Q: What surface of the target, an archaeal SCP2 domain-containing protein, does this minibinder cover?
Target sequence: MSEIKLKFPTEEWMARFVDELNKNEIYKEAAKDWEGDMILVVNAGPGVEKDVAVYMDLWHGQCRNWSMLPDRNAKKAEFVIEGQFKNWIKVISGEMDPVRALLGRKLKITGNMMKILRYASASTEFAKNARRVPTEMPAP
Starting binder: SEESEESEERFILRIMRLIEELAEEEGAEEGLEEVLEDLARMVEEDPEIPEYLKEEFRDFMERMMREVEEREEEQ

Here is the predicted structure of the unmutated complex.
Amino acid sequence: MSEIKLKFPTEEWMARFVDELNKNEIYKEAAKDWEGDMILVVNAGPGVEKDVAVYMDLWHGQCRNWSMLPDRNAKKAEFVIEGQFKNWIKVISGEMDPVRALLGRKLKITGNMMKILRYASASTEFAKNARRVPTEMPAP
Amino acid sequence: SEESEESEERFILRIMRLIEELAEEEGAEEGLEEVLEDLARMVEEDPEIPEYLKEEFRDFMERMMREVEEREEEQ
Repeated sequence: MSEIKLKFPTEEWMARFVDELNKNEIYKEAAKDWEGDMILVVNAGPGVEKDVAVYMDLWHGQCRNWSMLPDRNAKKAEFVIEGQFKNWIKVISGEMDPVRALLGRKLKITGNMMKILRYASASTEFAKNARRVPTEMPAP
Repeated sequence: SEESEESEERFILRIMRLIEELAEEEGAEEGLEEVLEDLARMVEEDPEIPEYLKEEFRDFMERMMREVEEREEEQ
């Protein structure tokens, strides 16, 4: 069984993530009423040389549009969620729940945090979707 | 409506439980007060949350802030 592992947070990784998300029936149900776009940012630092910013238009359990942004200011979105590479790795591996990461300040949110908290199960499944992507994990 | 109030009650209870779990975690205590203050403000300002739930959340947050302060004084 040969499966090419993808590096987070490359464009190839995000493309597979979105493809899996749009097939994810658990996310579809949990986020069926969600309407809101966001920019996800992996802050420059250990693990990544420059900020990586990804725009995602999330609507009724689907990602309708997405793109790698040249920088976080290239688009406006209802939410910006950002953090260091190590914290994002913990979230995509399942070590850290995304809602707890926000409350514990491992990820920072700009936007109405209450709306995200009201959709906690959608947020959790969004992060769990990363485990559907064959990922080259960094060494511990 | 009754369904909306029950939904808001479950939401508030879930947040309270998450806060309690975070407060018990070592290494998360620094900066937790700022998050708690932000959440308290957001709950107070949210028009969908009934007043009785705002009162319950307010009492909960006062208790949590005292517990955090007491742990800091013991160090």

A: A mostly helical patch, where the target's L103, M113, M114 and L117 offer greasy side chains and its R100, R105 and R118 offer positive charges. Two binder helices lie across it. Residues numbered 99 and above are the target's, and the rest are the binder's. Nothing here is measured; every structure and outcome is computed. Each trial is made on the incumbent, the best design so far.

Q: With L18->Q/E25->L, does the binder become less sticky?

A: Yes, it is predicted to be less sticky, so the starting design stays. L18, in the first helix, rests on the target's L103, and E25, in a loop, forms a salt bridge with R100. The variant has no reliable modelled placement. Making a greasy contact polar and removing a charge partner could each hurt.

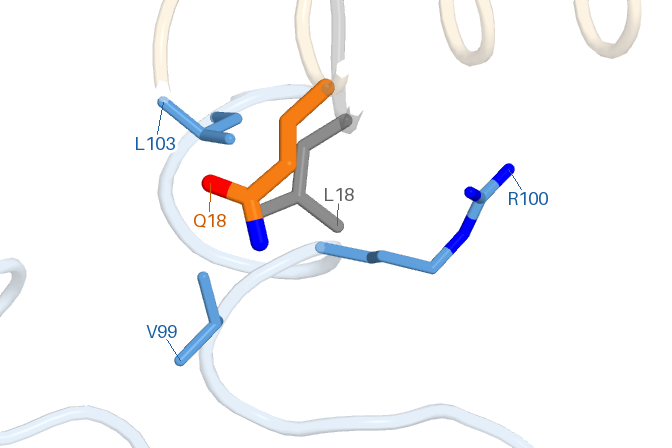
L18->Q near the target's V99, R100 and L103, with the old side chain gray, the new one orange and target residues blue. These views use one predicted model apiece and draw its polar contacts as dashes; the description keeps to bonds found in a majority of the models.

Q: Where does E25->D/E48->Q stand against the incumbent?

A: Ahead in the prediction, and both swaps carry forward. The shorter D25 keeps the bridge to the target's R100, while loop residue 48 trades its bridge with R118 for packing against it. R105 loses a hydrogen bond to the binder's G31 backbone but gains a bridge with D38. Neither swap can be credited alone.

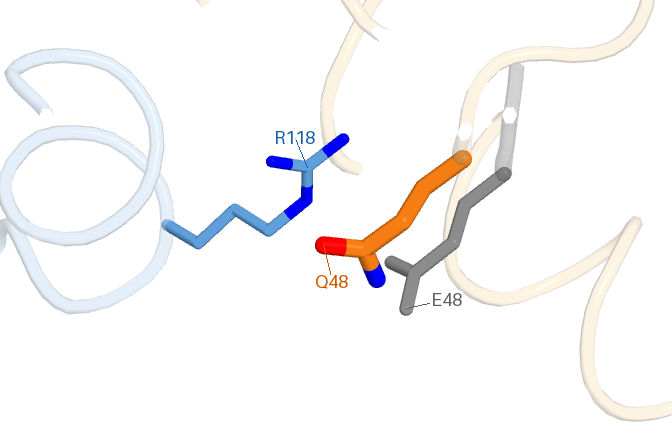
E48->Q beside the target's R118.

Q: Does F11->L/L39->H hold the target more tightly?

A: The model says yes, and this becomes the incumbent. In the second helix, H39 keeps leucine's contact with the target's L103, adds a hydrogen bond to its backbone and reaches M113. In the first, the smaller L11 keeps L117 and R118 but gives up M114, which the binder's I15 picks up. M42 gains L117, and L22 shifts from L103 to G104. Histidine's ability to both pack and hydrogen-bond may help, though the swaps are not separated.

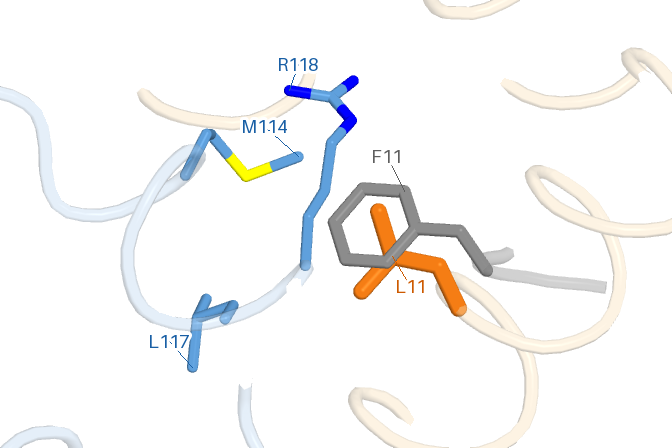
F11->L beside the target's M114, L117 and R118.

Q: After E21->L/L22->F, does binding go down?

A: Yes, predicted binding drops, and the pair is discarded. In the first helix, L21 only grazes the target's R100, where glutamate made a salt bridge. F22 still lies on G104, but H39 loses its hydrogen bond and its M113 contact. The bulky ring may disturb the fit, or the lost charge may contribute.

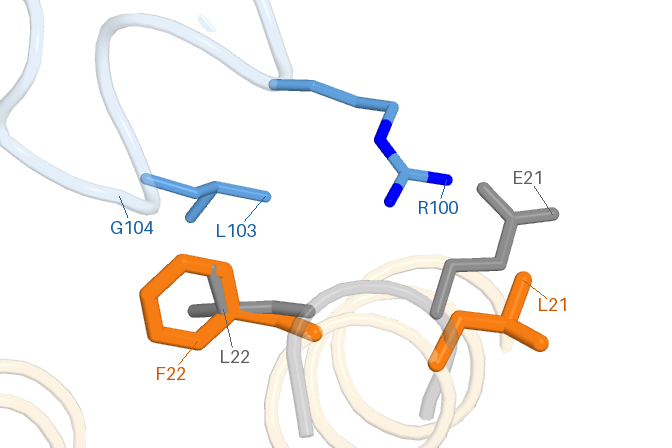
E21->L/L22->F near the target's R100, L103 and G104.

Q: How does R14->P/M42->F change binding?

A: It sharply erodes predicted binding, so the incumbent stays. R14 hydrogen-bonds to the backbone of the target's L117; proline makes no lasting contact and probably distorts the first helix. In the second helix, F42 keeps methionine's contacts with M113 and M114 but loses L117, and the binder's I49 leaves M114. Either swap could be responsible.

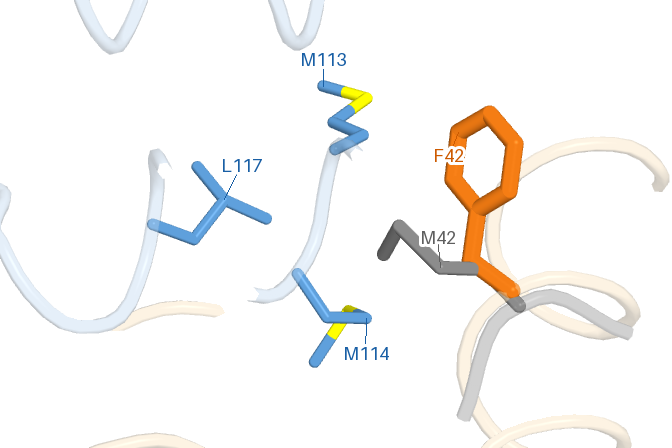
M42->F against the target's M113, M114 and L117.

Q: Does R14->M make the binder less sticky?

A: No, it is predicted to be stickier, and M14 joins the incumbent. The hydrogen bond to the target's L117 gives way to packing on A120. A flexible nonpolar chain plausibly suits that small greasy residue, and shedding a positive charge near R118 may help too.

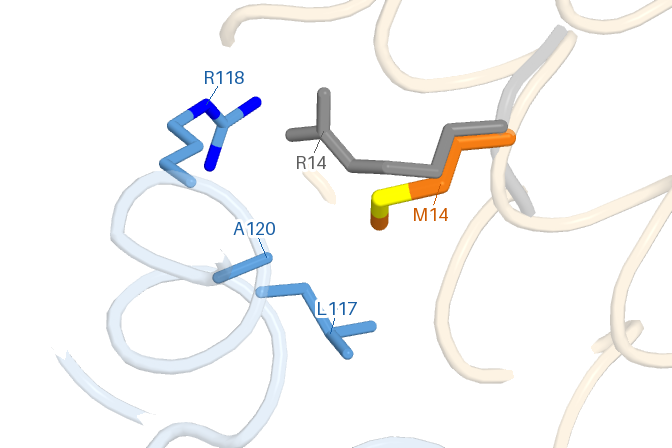
R14->M near the target's L117, R118 and A120.

Q: Where does G31->E stand?

A: About level with the incumbent in the model, so it is not kept. Neither glycine nor glutamate at this loop position holds a contact with the target, so the added charge seems to find no partner.

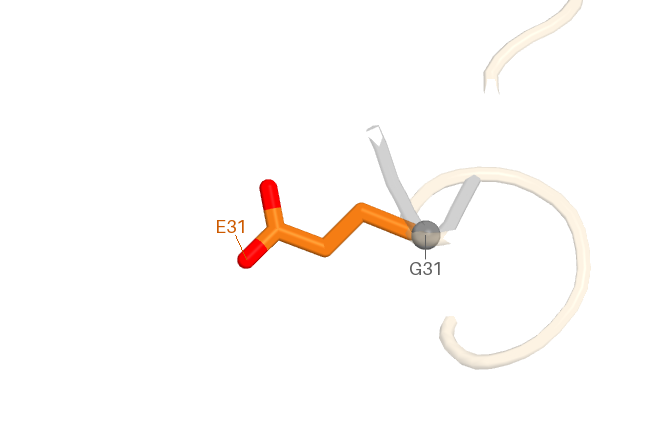
G31->E, with no target residue near enough to draw.

Q: Does G31->E/E44->L grip more tightly?

A: Seemingly not; the predicted grip is similar, and the incumbent stands. Like position 31, position 44 in the second helix stays clear of the target before and after, so leucine has nothing there to cover. H39 loses its contact with the target's M113 at no evident cost.

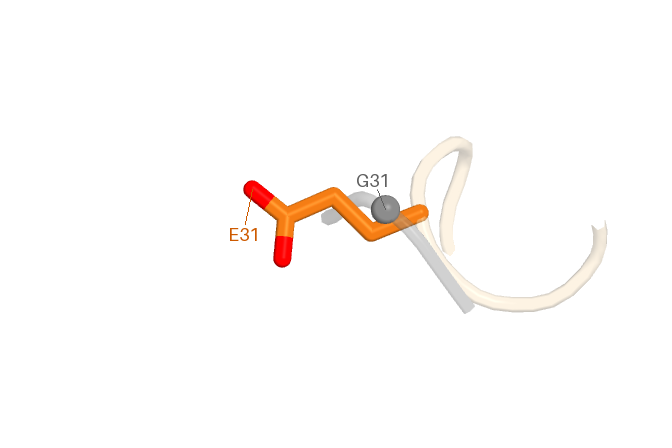
G31->E, without any target residue in drawing range.

Q: After G31->E/E34->Q, does binding fall?

A: No, computed binding stays about level, and neither swap is kept. E34 in the second helix bridges to the target's R105 in the starting design, but only brushes it in the incumbent, as does Q34. With D38 paired to that arginine, this charge looks dispensable. E31 again finds no partner.

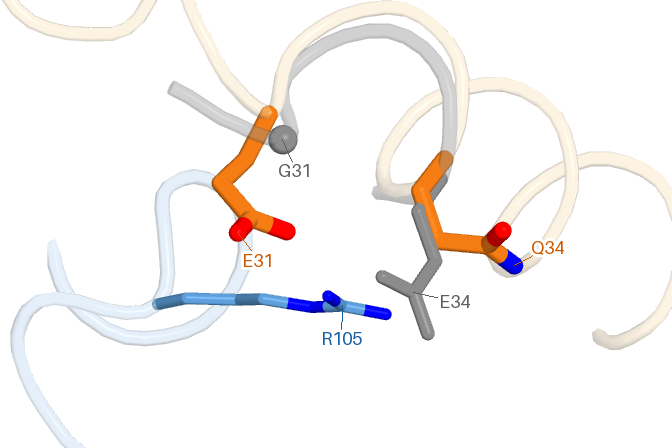
G31->E/E34->Q with the target's R105.

Q: What does E24->R/G31->E do to binding?

A: It leaves predicted binding roughly as is, and the incumbent too. Neither position engages the target before or after, which probably explains why reversing a charge in the first helix matters so little. L11 picks up the target's M114 without apparent benefit.

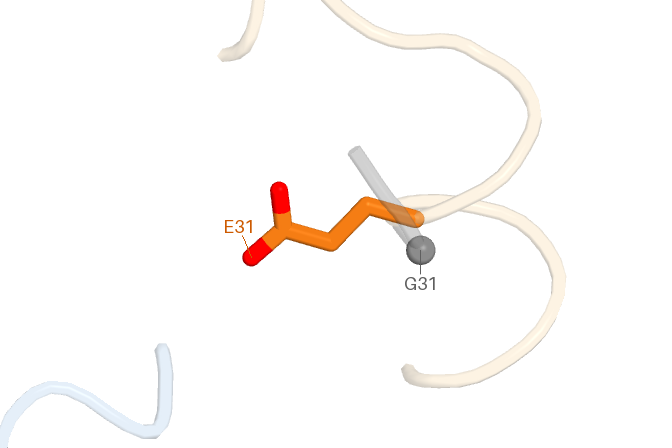
G31->E, with no target residue close enough to show.

Q: Is the binder less sticky with E21->D?

A: No, it is modelled as about equally sticky, and E21 stays. The shorter aspartate scarcely reaches the target's R100, so the salt bridge goes. That bridge therefore seems expendable, at least while an acid remains nearby.

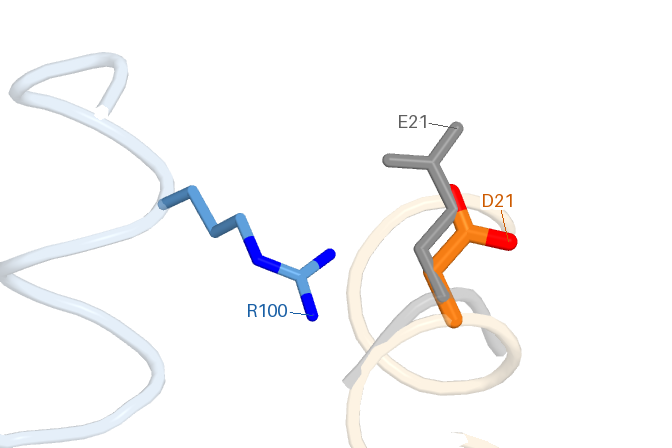
E21->D beside the target's R100.

Q: Where does G31->E/M42->A place?

A: Behind the incumbent in the prediction, so it is dropped. M42 spans the target's M113, M114 and L117, whereas alanine reaches only M114, and the binder's I49 loses M114 as well. Since G31->E alone makes little difference, the likely cause is the gap alanine leaves over this greasy patch.

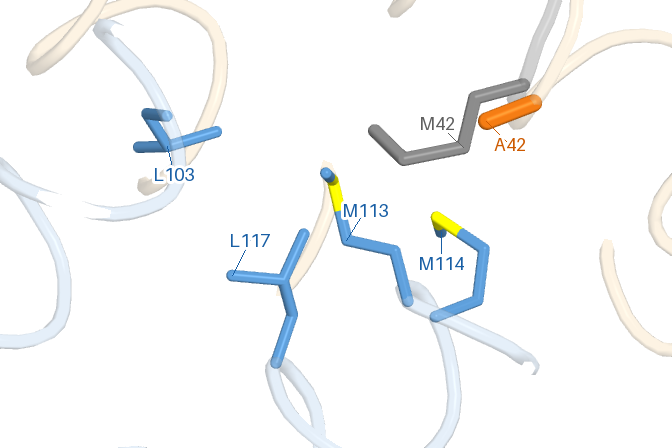
M42->A facing the target's L103, M113, M114 and L117.

Q: Does H39->I/M42->A hold on more tightly?

A: Seemingly not; the modelled grip loosens, and the incumbent remains. Isoleucine still touches the target's L103, but cannot hydrogen-bond to its backbone and misses M113. A42 again keeps only M114. Because that alanine already appears costly, the share due to losing histidine is unclear.

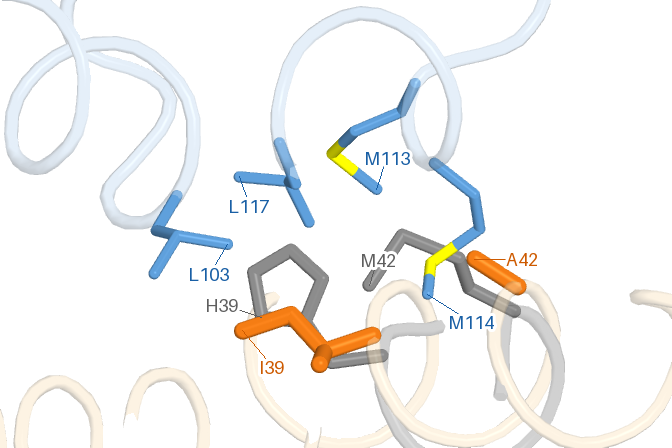
H39->I/M42->A facing the target's L103, M113, M114 and L117.

Q: After E21->S/M42->K, does binding go down?

A: Yes, steeply in the prediction, and both swaps are discarded. No dependable bound arrangement emerges, so the new contacts are unknown. Serine removes the acid facing the target's R100, while lysine puts a charge where methionine meets M113, M114 and L117. Burying that charge on an already positive surface is the likelier problem.

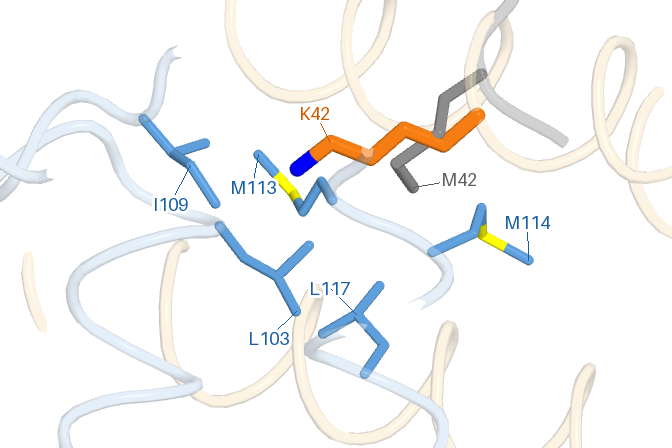
M42->K, with the variant laid onto the earlier design's pose, near the target's L103, I109, M113, M114 and L117.

Q: How does E29->V/Q48->N affect binding?

A: Predicted binding is largely unchanged, so neither is adopted. Loop residue 29 goes from skimming the target's K106 to skimming G104, and the shorter N48 mostly withdraws from R118. Meanwhile the binder's L22 gains R100 and L103, and its A28 backbone hydrogen-bonds to K106. These small changes may cancel.

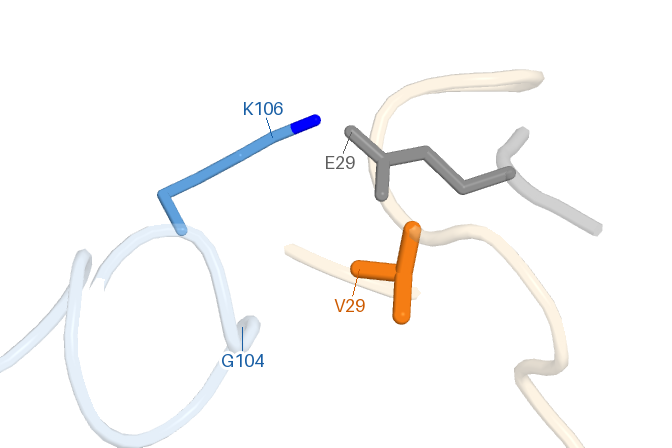
E29->V near the target's G104 and K106.

Q: Does M14->Y/D46->Y make it less sticky?

A: Yes, far less sticky by prediction, and the incumbent holds. Y14 still lies on the target's A120. In the loop, Y46 keeps M114 but replaces aspartate's salt bridge to R118 with packing and a hydrogen bond. Q48 switches from packing on R118 to hydrogen-bonding with it, and H39 loses M113. The lost charge pair or the added bulk may matter, but the contacts do not explain so large a drop.

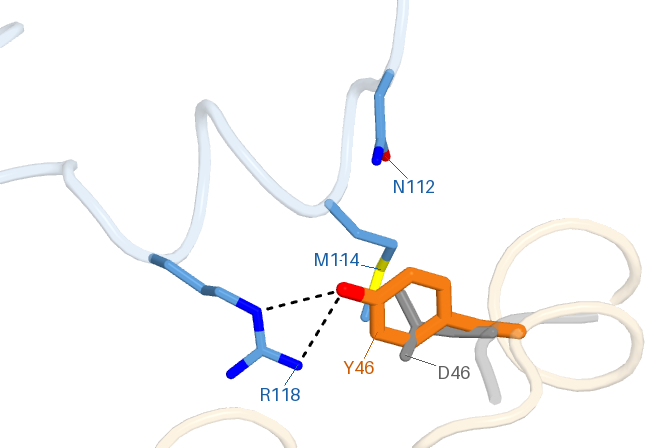
D46->Y near the target's N112, M114 and R118.

Q: Where does E20->P/M42->A stand?

A: Far behind the incumbent in the model, and it is dropped. The variant has no trustworthy position on the target. E20 makes no lasting target contact, but proline there probably breaks the first helix, compounding the packing that alanine gives up at 42.

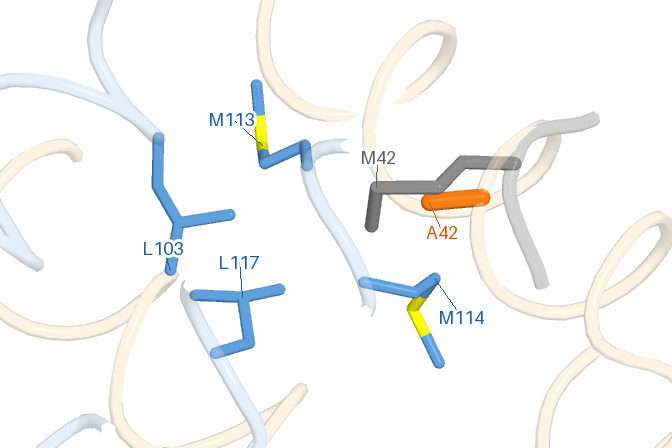
M42->A, with the variant laid onto the earlier design's pose, near the target's L103, M113, M114 and L117.

Q: Does L22->A tighten the hold?

A: Seemingly not; the predicted hold weakens, so L22 stays. Leucine lies against the target's G104, while alanine leaves it and only grazes R100. Glycine has no side chain to offer, so the binder probably has to supply the bulk.

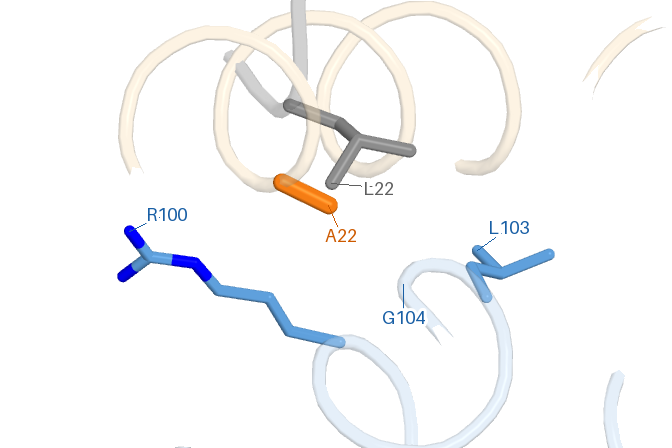
L22->A near the target's R100, L103 and G104.

Q: Which design comes out best overall?

A: The incumbent carrying F11->L/R14->M/E25->D/L39->H/E48->Q. It is predicted to bind far better than the start, with a confidently modelled interface.
Final binder: SEESEESEERLILMIMRLIEELAEDEGAEEGLEEVLEDHARMVEEDPQIPEYLKEEFRDFMERMMREVEEREEEQ

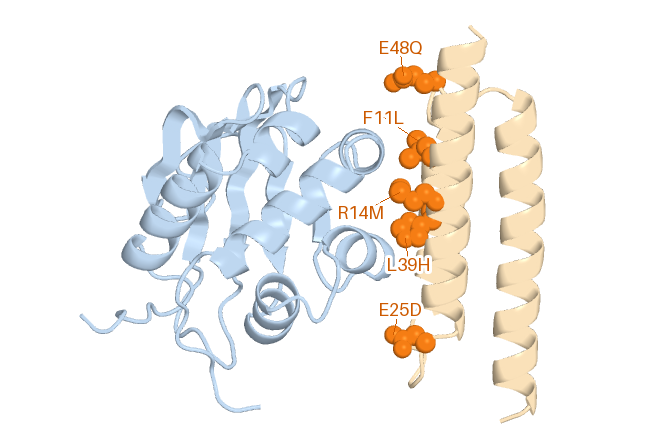
The whole final complex, target pale blue and binder pale orange, with side chains that differ from the start as orange spheres.

Q: What does this target want from a binder?

A: The predictions favor a fitted nonpolar core. Methionine at binder position 42 covers the target's M113, M114 and L117, supported by L11, I15, V43 and I49. Leucines at 18 and 22 cover L103 and G104, and methionine at 14 meets A120. Histidine at 39 both packs and hydrogen-bonds to the L103 backbone, though its benefit is seen only together with L11.

Around that core, the modelled interface pairs binder acids with target arginines: E8 and D46 with R118, D38 with R105, and E21 with R100, although that last bridge seems optional. Swaps at 24, 31, 34 and 44 change little.

The predictions argue against shrinking 22 or 42 to alanine. With less certainty, because the swaps come in pairs, they also disfavor a charge at 42, a polar residue at 18, proline within the first helix, and aromatic rings at 14, 22, 42 or 46.